The target is an ABM domain-containing protein from Aspergillus. The site considered here combines a helical surface, a proline-rich loop and the strand that follows it.

Target sequence: MSSDAIYNIVKLVPKPGKYDEVVEAFAALAKHIETHEPKTQIYFAIRPEGTDELIIVEKYTDAANLKEHALTQEFKNFSRRLAPCLAQPPEMKRSKFLTGFDGRSKI

Starting binder, a 116-residue nanobody: QLQLVESGGGLVQAGGSMRLSCAASGTDFILEMGWHRQAPGKQRELVAKIFGDSANYDDSVKGRFTISRDNTKNTVYLQMNSLKVEDTAVYYCAARVMIDFGIEYWGQGTQVTVSS

Residues are numbered sequentially along each chain, not by an antibody scheme. All structures and binding outcomes here are computed, not measured. Each round modifies the baseline, the best design so far.

## Round 1: R96S

Problem: The binder's Arg96, in CDR3, hydrogen-bonds to the backbone of target Pro90. What does R96S do?

Solution: The variant is expected to be an equally good binder, and the baseline stays. Ser96 makes no lasting contact, suggesting that the hydrogen bond contributes little.

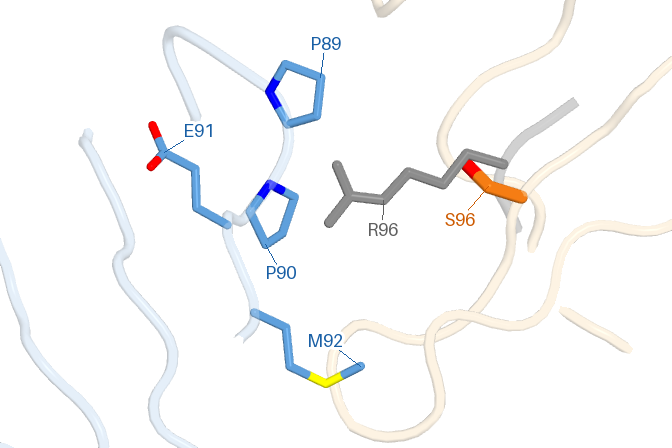
R96S near target Pro90 and Met92, with the old side chain gray, the new one orange and target residues blue. The close-ups each come from a single predicted structure, whose polar contacts are dashed; some don't hold up in repeat predictions, and the text doesn't count them.

## Round 2: F51I and D100P

Problem: Phe51 in CDR2 rests against target Leu86, Gln88 and Pro89, while Asp100 in CDR3 forms a salt bridge with target Arg94. What follows from F51I with D100P?

Solution: A weaker binder is expected, so neither is kept. The variant cannot be placed reliably on the target. Losing the ring, losing the charge or constraining CDR3 with proline could each be responsible.

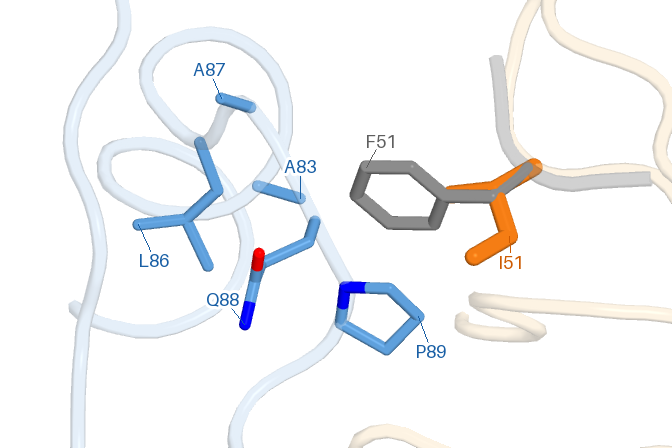
F51I laid onto the baseline pose, beside target Leu86, Gln88 and Pro89.

## Round 3: F51N

Problem: F51N puts a polar amide where the binder's ring meets target Leu86, Gln88 and Pro89. How does it fare?

Solution: This variant is expected to be a weaker binder and is dropped. Its pose is uncertain, but asparagine probably cannot replace the ring's broad nonpolar surface.

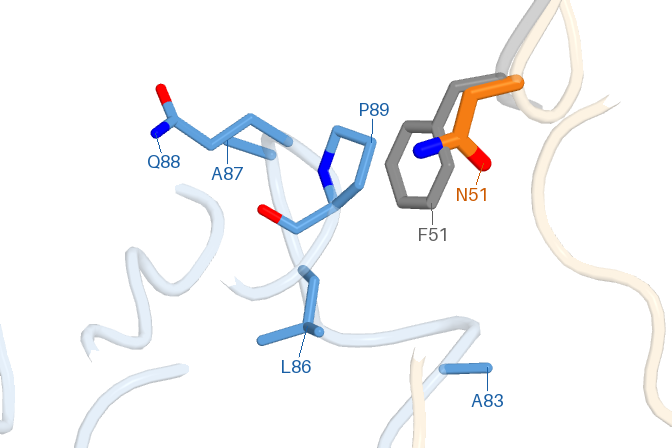
F51N laid onto the baseline pose, near target Leu86 through Pro89.

## Round 4: M98F and F101M

Problem: In CDR3, Met98 lies against target Ser79, Leu82 and Pro90, and Phe101 grazes target Pro90 and Met92. What happens with M98F and F101M?

Solution: Expected binding is about the same, and the baseline is retained. Phe98 keeps the old contacts and adds target Phe75 and Phe78, while Met101 settles against target Met92. There seems to be room for a ring, though the added contacts bring no evident benefit.

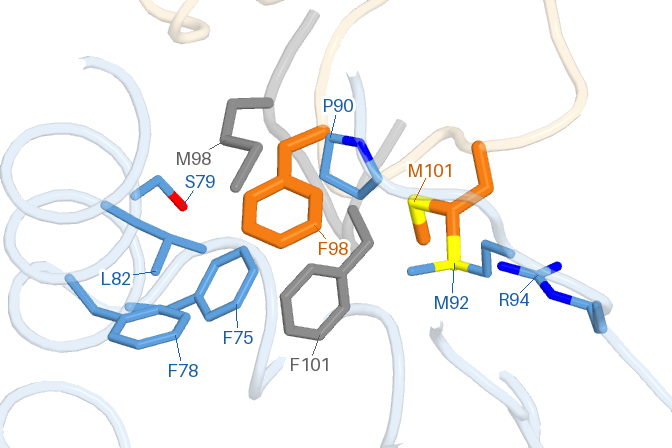
M98F and F101M with target Phe75, Phe78, Leu82 and Met92.

## Round 5: F51T

Problem: F51T offers a small, branched side chain to target Leu86, Gln88 and Pro89 in place of the ring. What is the effect?

Solution: The result is expected to be a weaker binder, so Phe51 stays. No dependable pose emerges; threonine may be too short to cover this loop.

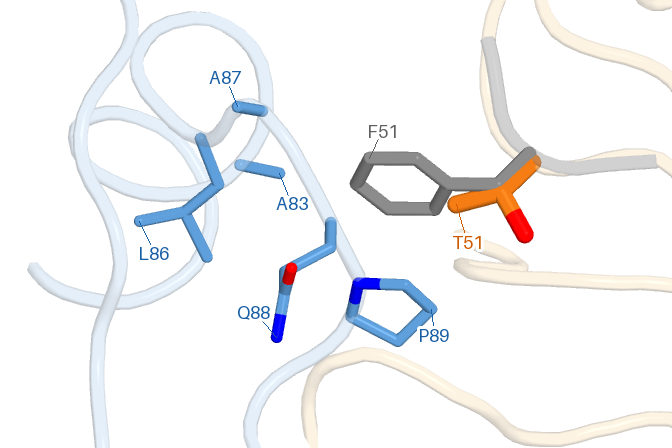
F51T laid onto the baseline pose, beside target Leu86, Gln88 and Pro89.

## Round 6: M98L and D100R

Problem: The binder's Met98 touches target Ser79, Leu82 and Pro90, and its Asp100 pairs with target Arg94. What do M98L and D100R do together?

Solution: They are expected to give a weaker binder and are discarded. The new contacts are uncertain. Repulsion between Arg100 and target Arg94 is plausible, although leucine's branched shape may also matter.

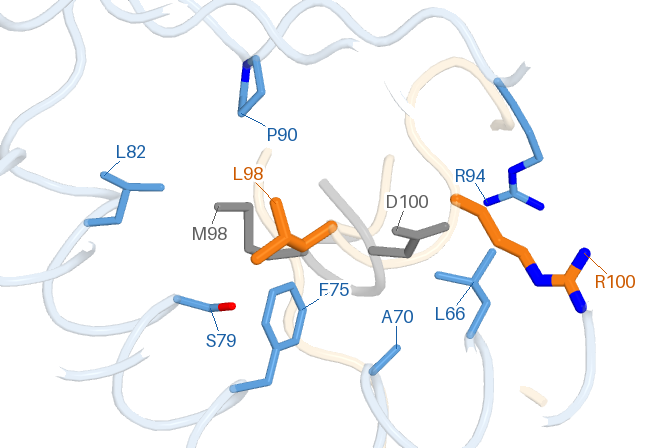
M98L and D100R with target Ser79, Leu82, Pro90 and Arg94.

## Round 7: E32F

Problem: Glu32 in CDR1 only brushes target Pro89. How does E32F compare?

Solution: It is expected to be a weaker binder, and Glu32 remains. Aromatic rings often stack on proline, but without a reliable pose the contacts do not explain this result.

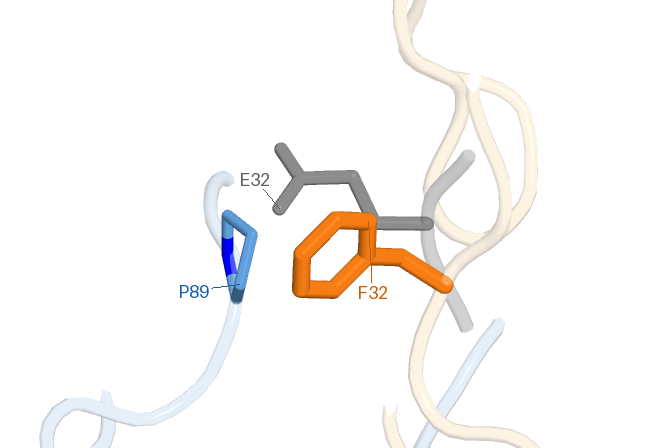
E32F beside target Pro89.

## Round 8: F51I

Problem: F51I alone keeps a hydrophobic side chain where the binder's Phe51 meets target Leu86, Gln88 and Pro89. What results?

Solution: A weaker binder is expected, and the baseline holds. The pose is again unresolved. With isoleucine, asparagine and threonine all falling short, this loop appears to need a large, flat partner, beyond simple hydrophobicity.

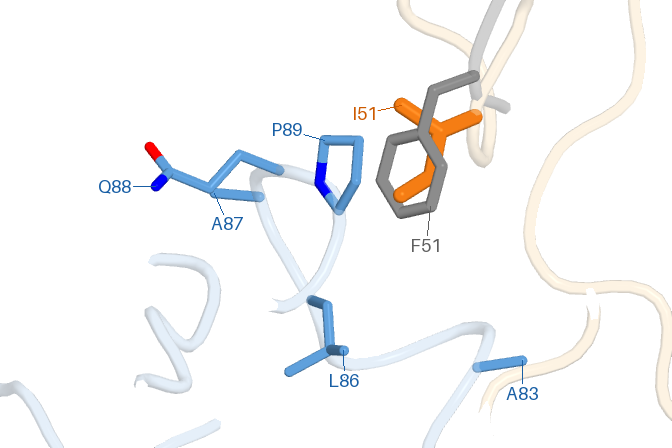
F51I with target Leu86, Gln88 and Pro89.

## Round 9: F29V and I99A

Problem: Phe29 in CDR1 contacts target Ala83, and Ile99 in CDR3 contacts target Ala70. What comes of shrinking both with F29V and I99A?

Solution: The variant is expected to be a stronger binder and becomes the baseline. Val29 nestles against target Lys76, Ser79 and Arg80, while Ala99 skims target Ala70, Phe75, Met92 and Arg94. Less bulk may let the loops sit better against the helical surface, but neither substitution can be credited alone.

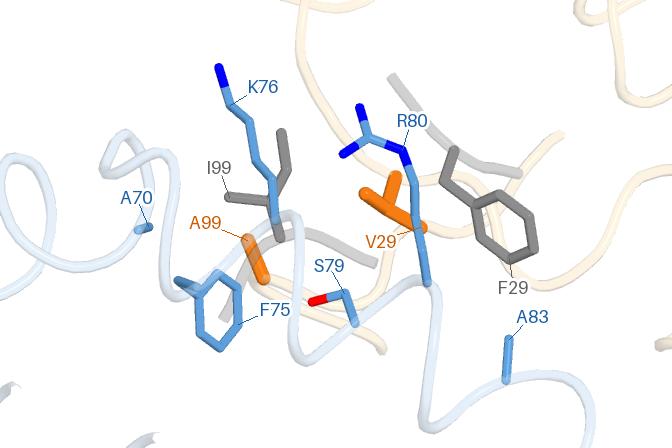
F29V and I99A with target Ala70, Lys76, Ser79, Arg80 and Ala83.

## Round 10: G52N

Problem: Gly52 in CDR2 has no persistent contact with the target. What does G52N change?

Solution: A stronger binder is expected, and G52N is carried forward. Asn52 hydrogen-bonds to the backbone of target Ala83 and Leu86, and the binder's Met98 now also touches that alanine. The amide likely anchors CDR2 where the helix ends and backbone groups are free to accept a partner.

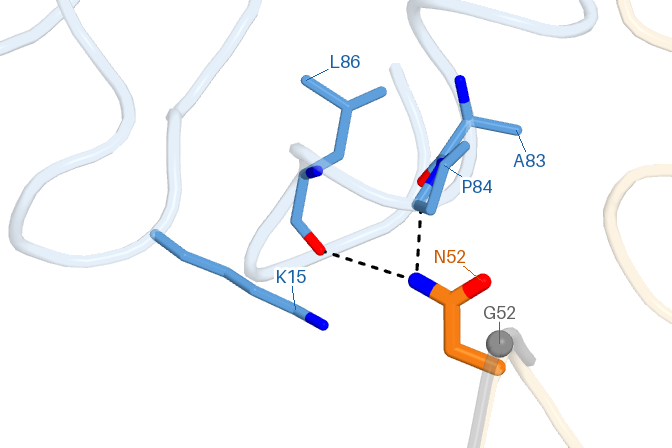
G52N with target Ala83, Pro84 and Leu86.

## Round 11: V29Q and M98T

Problem: The binder's Val29 meets target Lys76, Ser79 and Arg80, and its Met98 meets target Phe75, Ser79, Leu82 and Ala83. How do V29Q and M98T fare?

Solution: The pair is expected to make a weaker binder and is set aside. Gln29 only grazes target Arg80, and Thr98 makes a backbone hydrogen bond to target Ser79. Elsewhere, binder Glu32, Phe51 and Arg96 gain contacts with target Pro89, Ala87 and Pro90, respectively. These apparently cannot offset the lost packing along the helix.

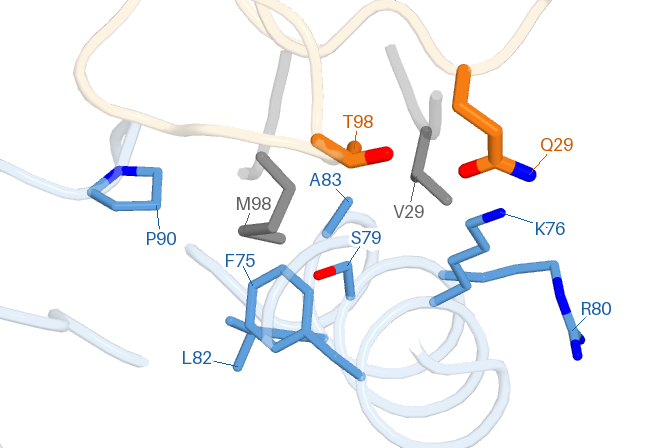
V29Q and M98T with target Phe75, Ser79, Arg80 and Leu82.

## Round 12: G102N

Problem: Gly102 in CDR3 makes no stable contact with the target. What is the effect of G102N?

Solution: This design is expected to be a stronger binder, making it the new baseline. Asn102 hydrogen-bonds to the backbone of target Met92, probably fastening CDR3 to the strand.

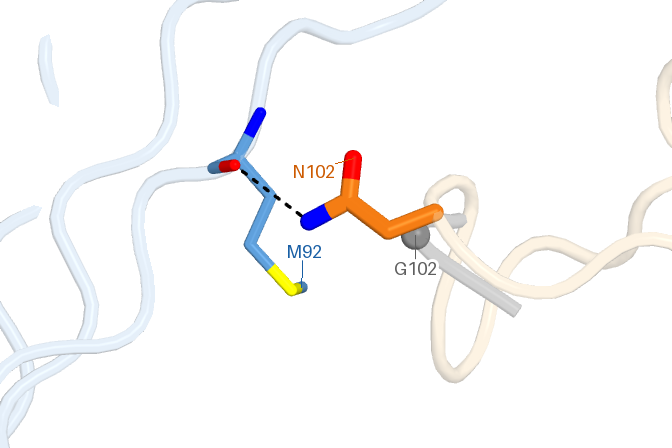
G102N beside target Met92.

## Round 13: S54N

Problem: Ser54 in CDR2 has no regular partner on the target. What does S54N do?

Solution: A comparable binder is expected, so the baseline is unchanged. Asn54 just reaches target Ala87, presumably too lightly to matter.

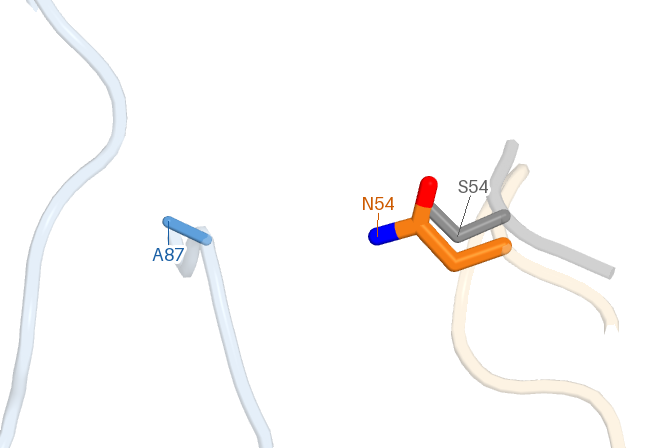
S54N beside target Ala87.

## Round 14: M98H and N102Y

Problem: The binder's Met98 lies against target Phe75, Ser79, Leu82 and Ala83, and its Asn102 bonds to the backbone of target Met92. What follows from M98H with N102Y?

Solution: The variant is expected to be a much weaker binder and is rejected. Yet His98 contacts target Phe75, Phe78, Ser79 and Leu82, hydrogen-bonding to the serine. Tyr102 bonds to the backbone of target Met92, Lys93 and Arg94 and leans on the methionine and arginine. These contacts do not explain the loss, though burying polar histidine among hydrophobic residues could be costly.

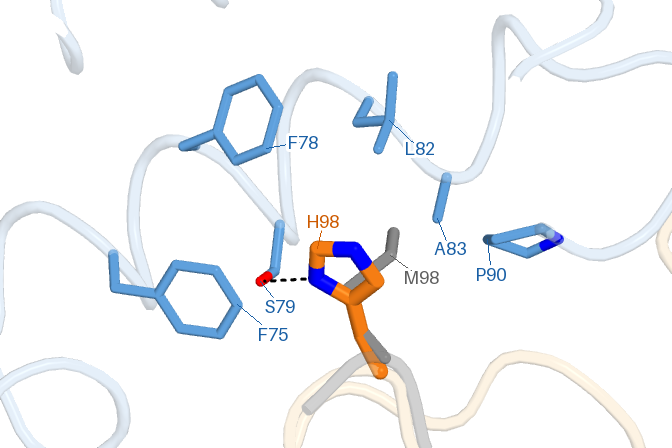
M98H with target Phe75, Phe78, Ser79 and Leu82.

## Round 15: D53E and S54W

Problem: Neither Asp53 nor Ser54 in CDR2 consistently touches the target. What happens with D53E and S54W?

Solution: Together they are expected to give a stronger binder, and both join the baseline. Glu53 forms a salt bridge with target Lys15, and Trp54 rests on that lysine and target Ala87. Glutamate's extra reach and tryptophan's broad ring may both help; their shares cannot be separated.

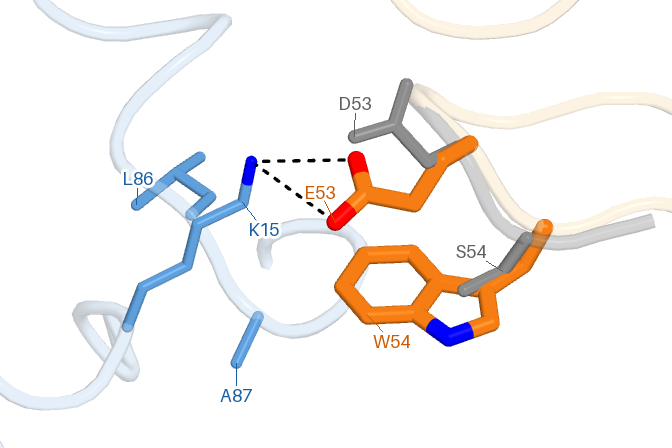
D53E and S54W with target Lys15, Leu86 and Ala87.

## Round 16: E53D and N102G

Problem: The binder's Glu53 pairs with target Lys15, and its Asn102 bonds to the backbone of target Met92. With Trp54 present, what do the reversions E53D and N102G do?

Solution: A much weaker binder is expected, and neither is adopted. Asp53 and Gly102 scarcely touch those partners. Trp54 shifts from target Lys15 and Ala87 to target Pro89, and binder Leu31 loses target Ala83. The two polar links may therefore also hold other contacts in place.

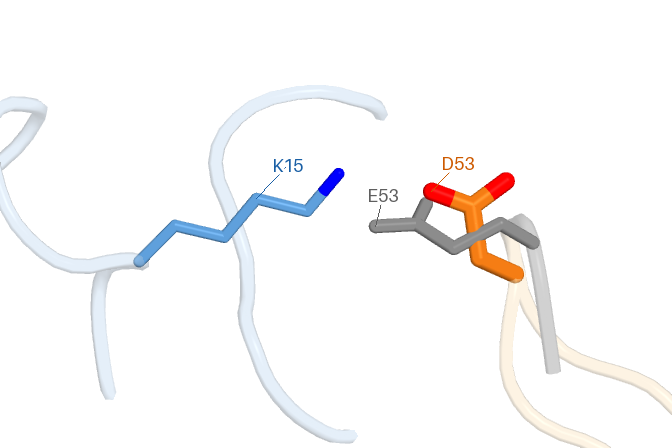
E53D beside target Lys15.

## The resulting design

The best design is the baseline from round 15, carrying F29V, G52N, D53E, S54W, I99A and G102N. It is expected to be a much stronger binder than the start, and its interface is predicted with confidence.

Final sequence: QLQLVESGGGLVQAGGSMRLSCAASGTDVILEMGWHRQAPGKQRELVAKIFNEWANYDDSVKGRFTISRDNTKNTVYLQMNSLKVEDTAVYYCAARVMADFNIEYWGQGTQVTVSS

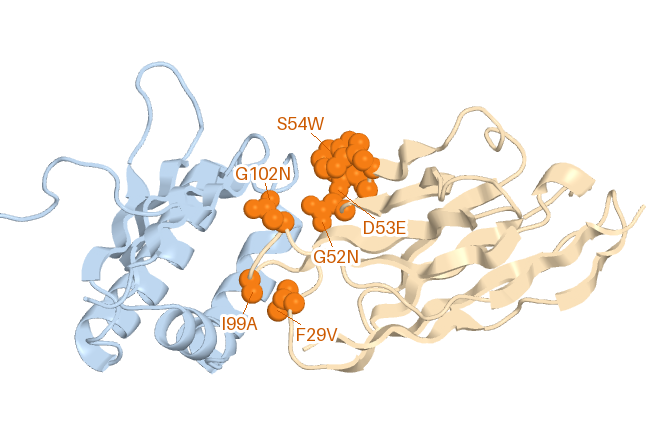
The final complex, with the target pale blue, the binder pale orange and the substituted side chains as orange spheres.

## What this target wants

In the binder's CDR2, the predictions favor aromatic Phe51 against the target's Leu86 to Pro89 loop, with an amide at position 52 to bond to the neighboring backbone. They also favor the combination of a long acidic side chain at 53 and a large ring at 54, facing target Lys15.

Along the target's helical surface, they favor a sizable hydrophobic residue at binder position 98, with small nonpolar residues at 29 and 99 as a pair. At the strand, they favor Asn102 bonding to the backbone of target Met92. Keeping Asp100 opposite target Arg94 also seems prudent, although it is never changed alone.

The predictions disfavor smaller, nonaromatic residues at binder position 51 and phenylalanine at 32. On the less direct evidence of paired substitutions, they also disfavor polar residues at 98, proline or arginine at 100, and giving up Glu53 and Asn102 together.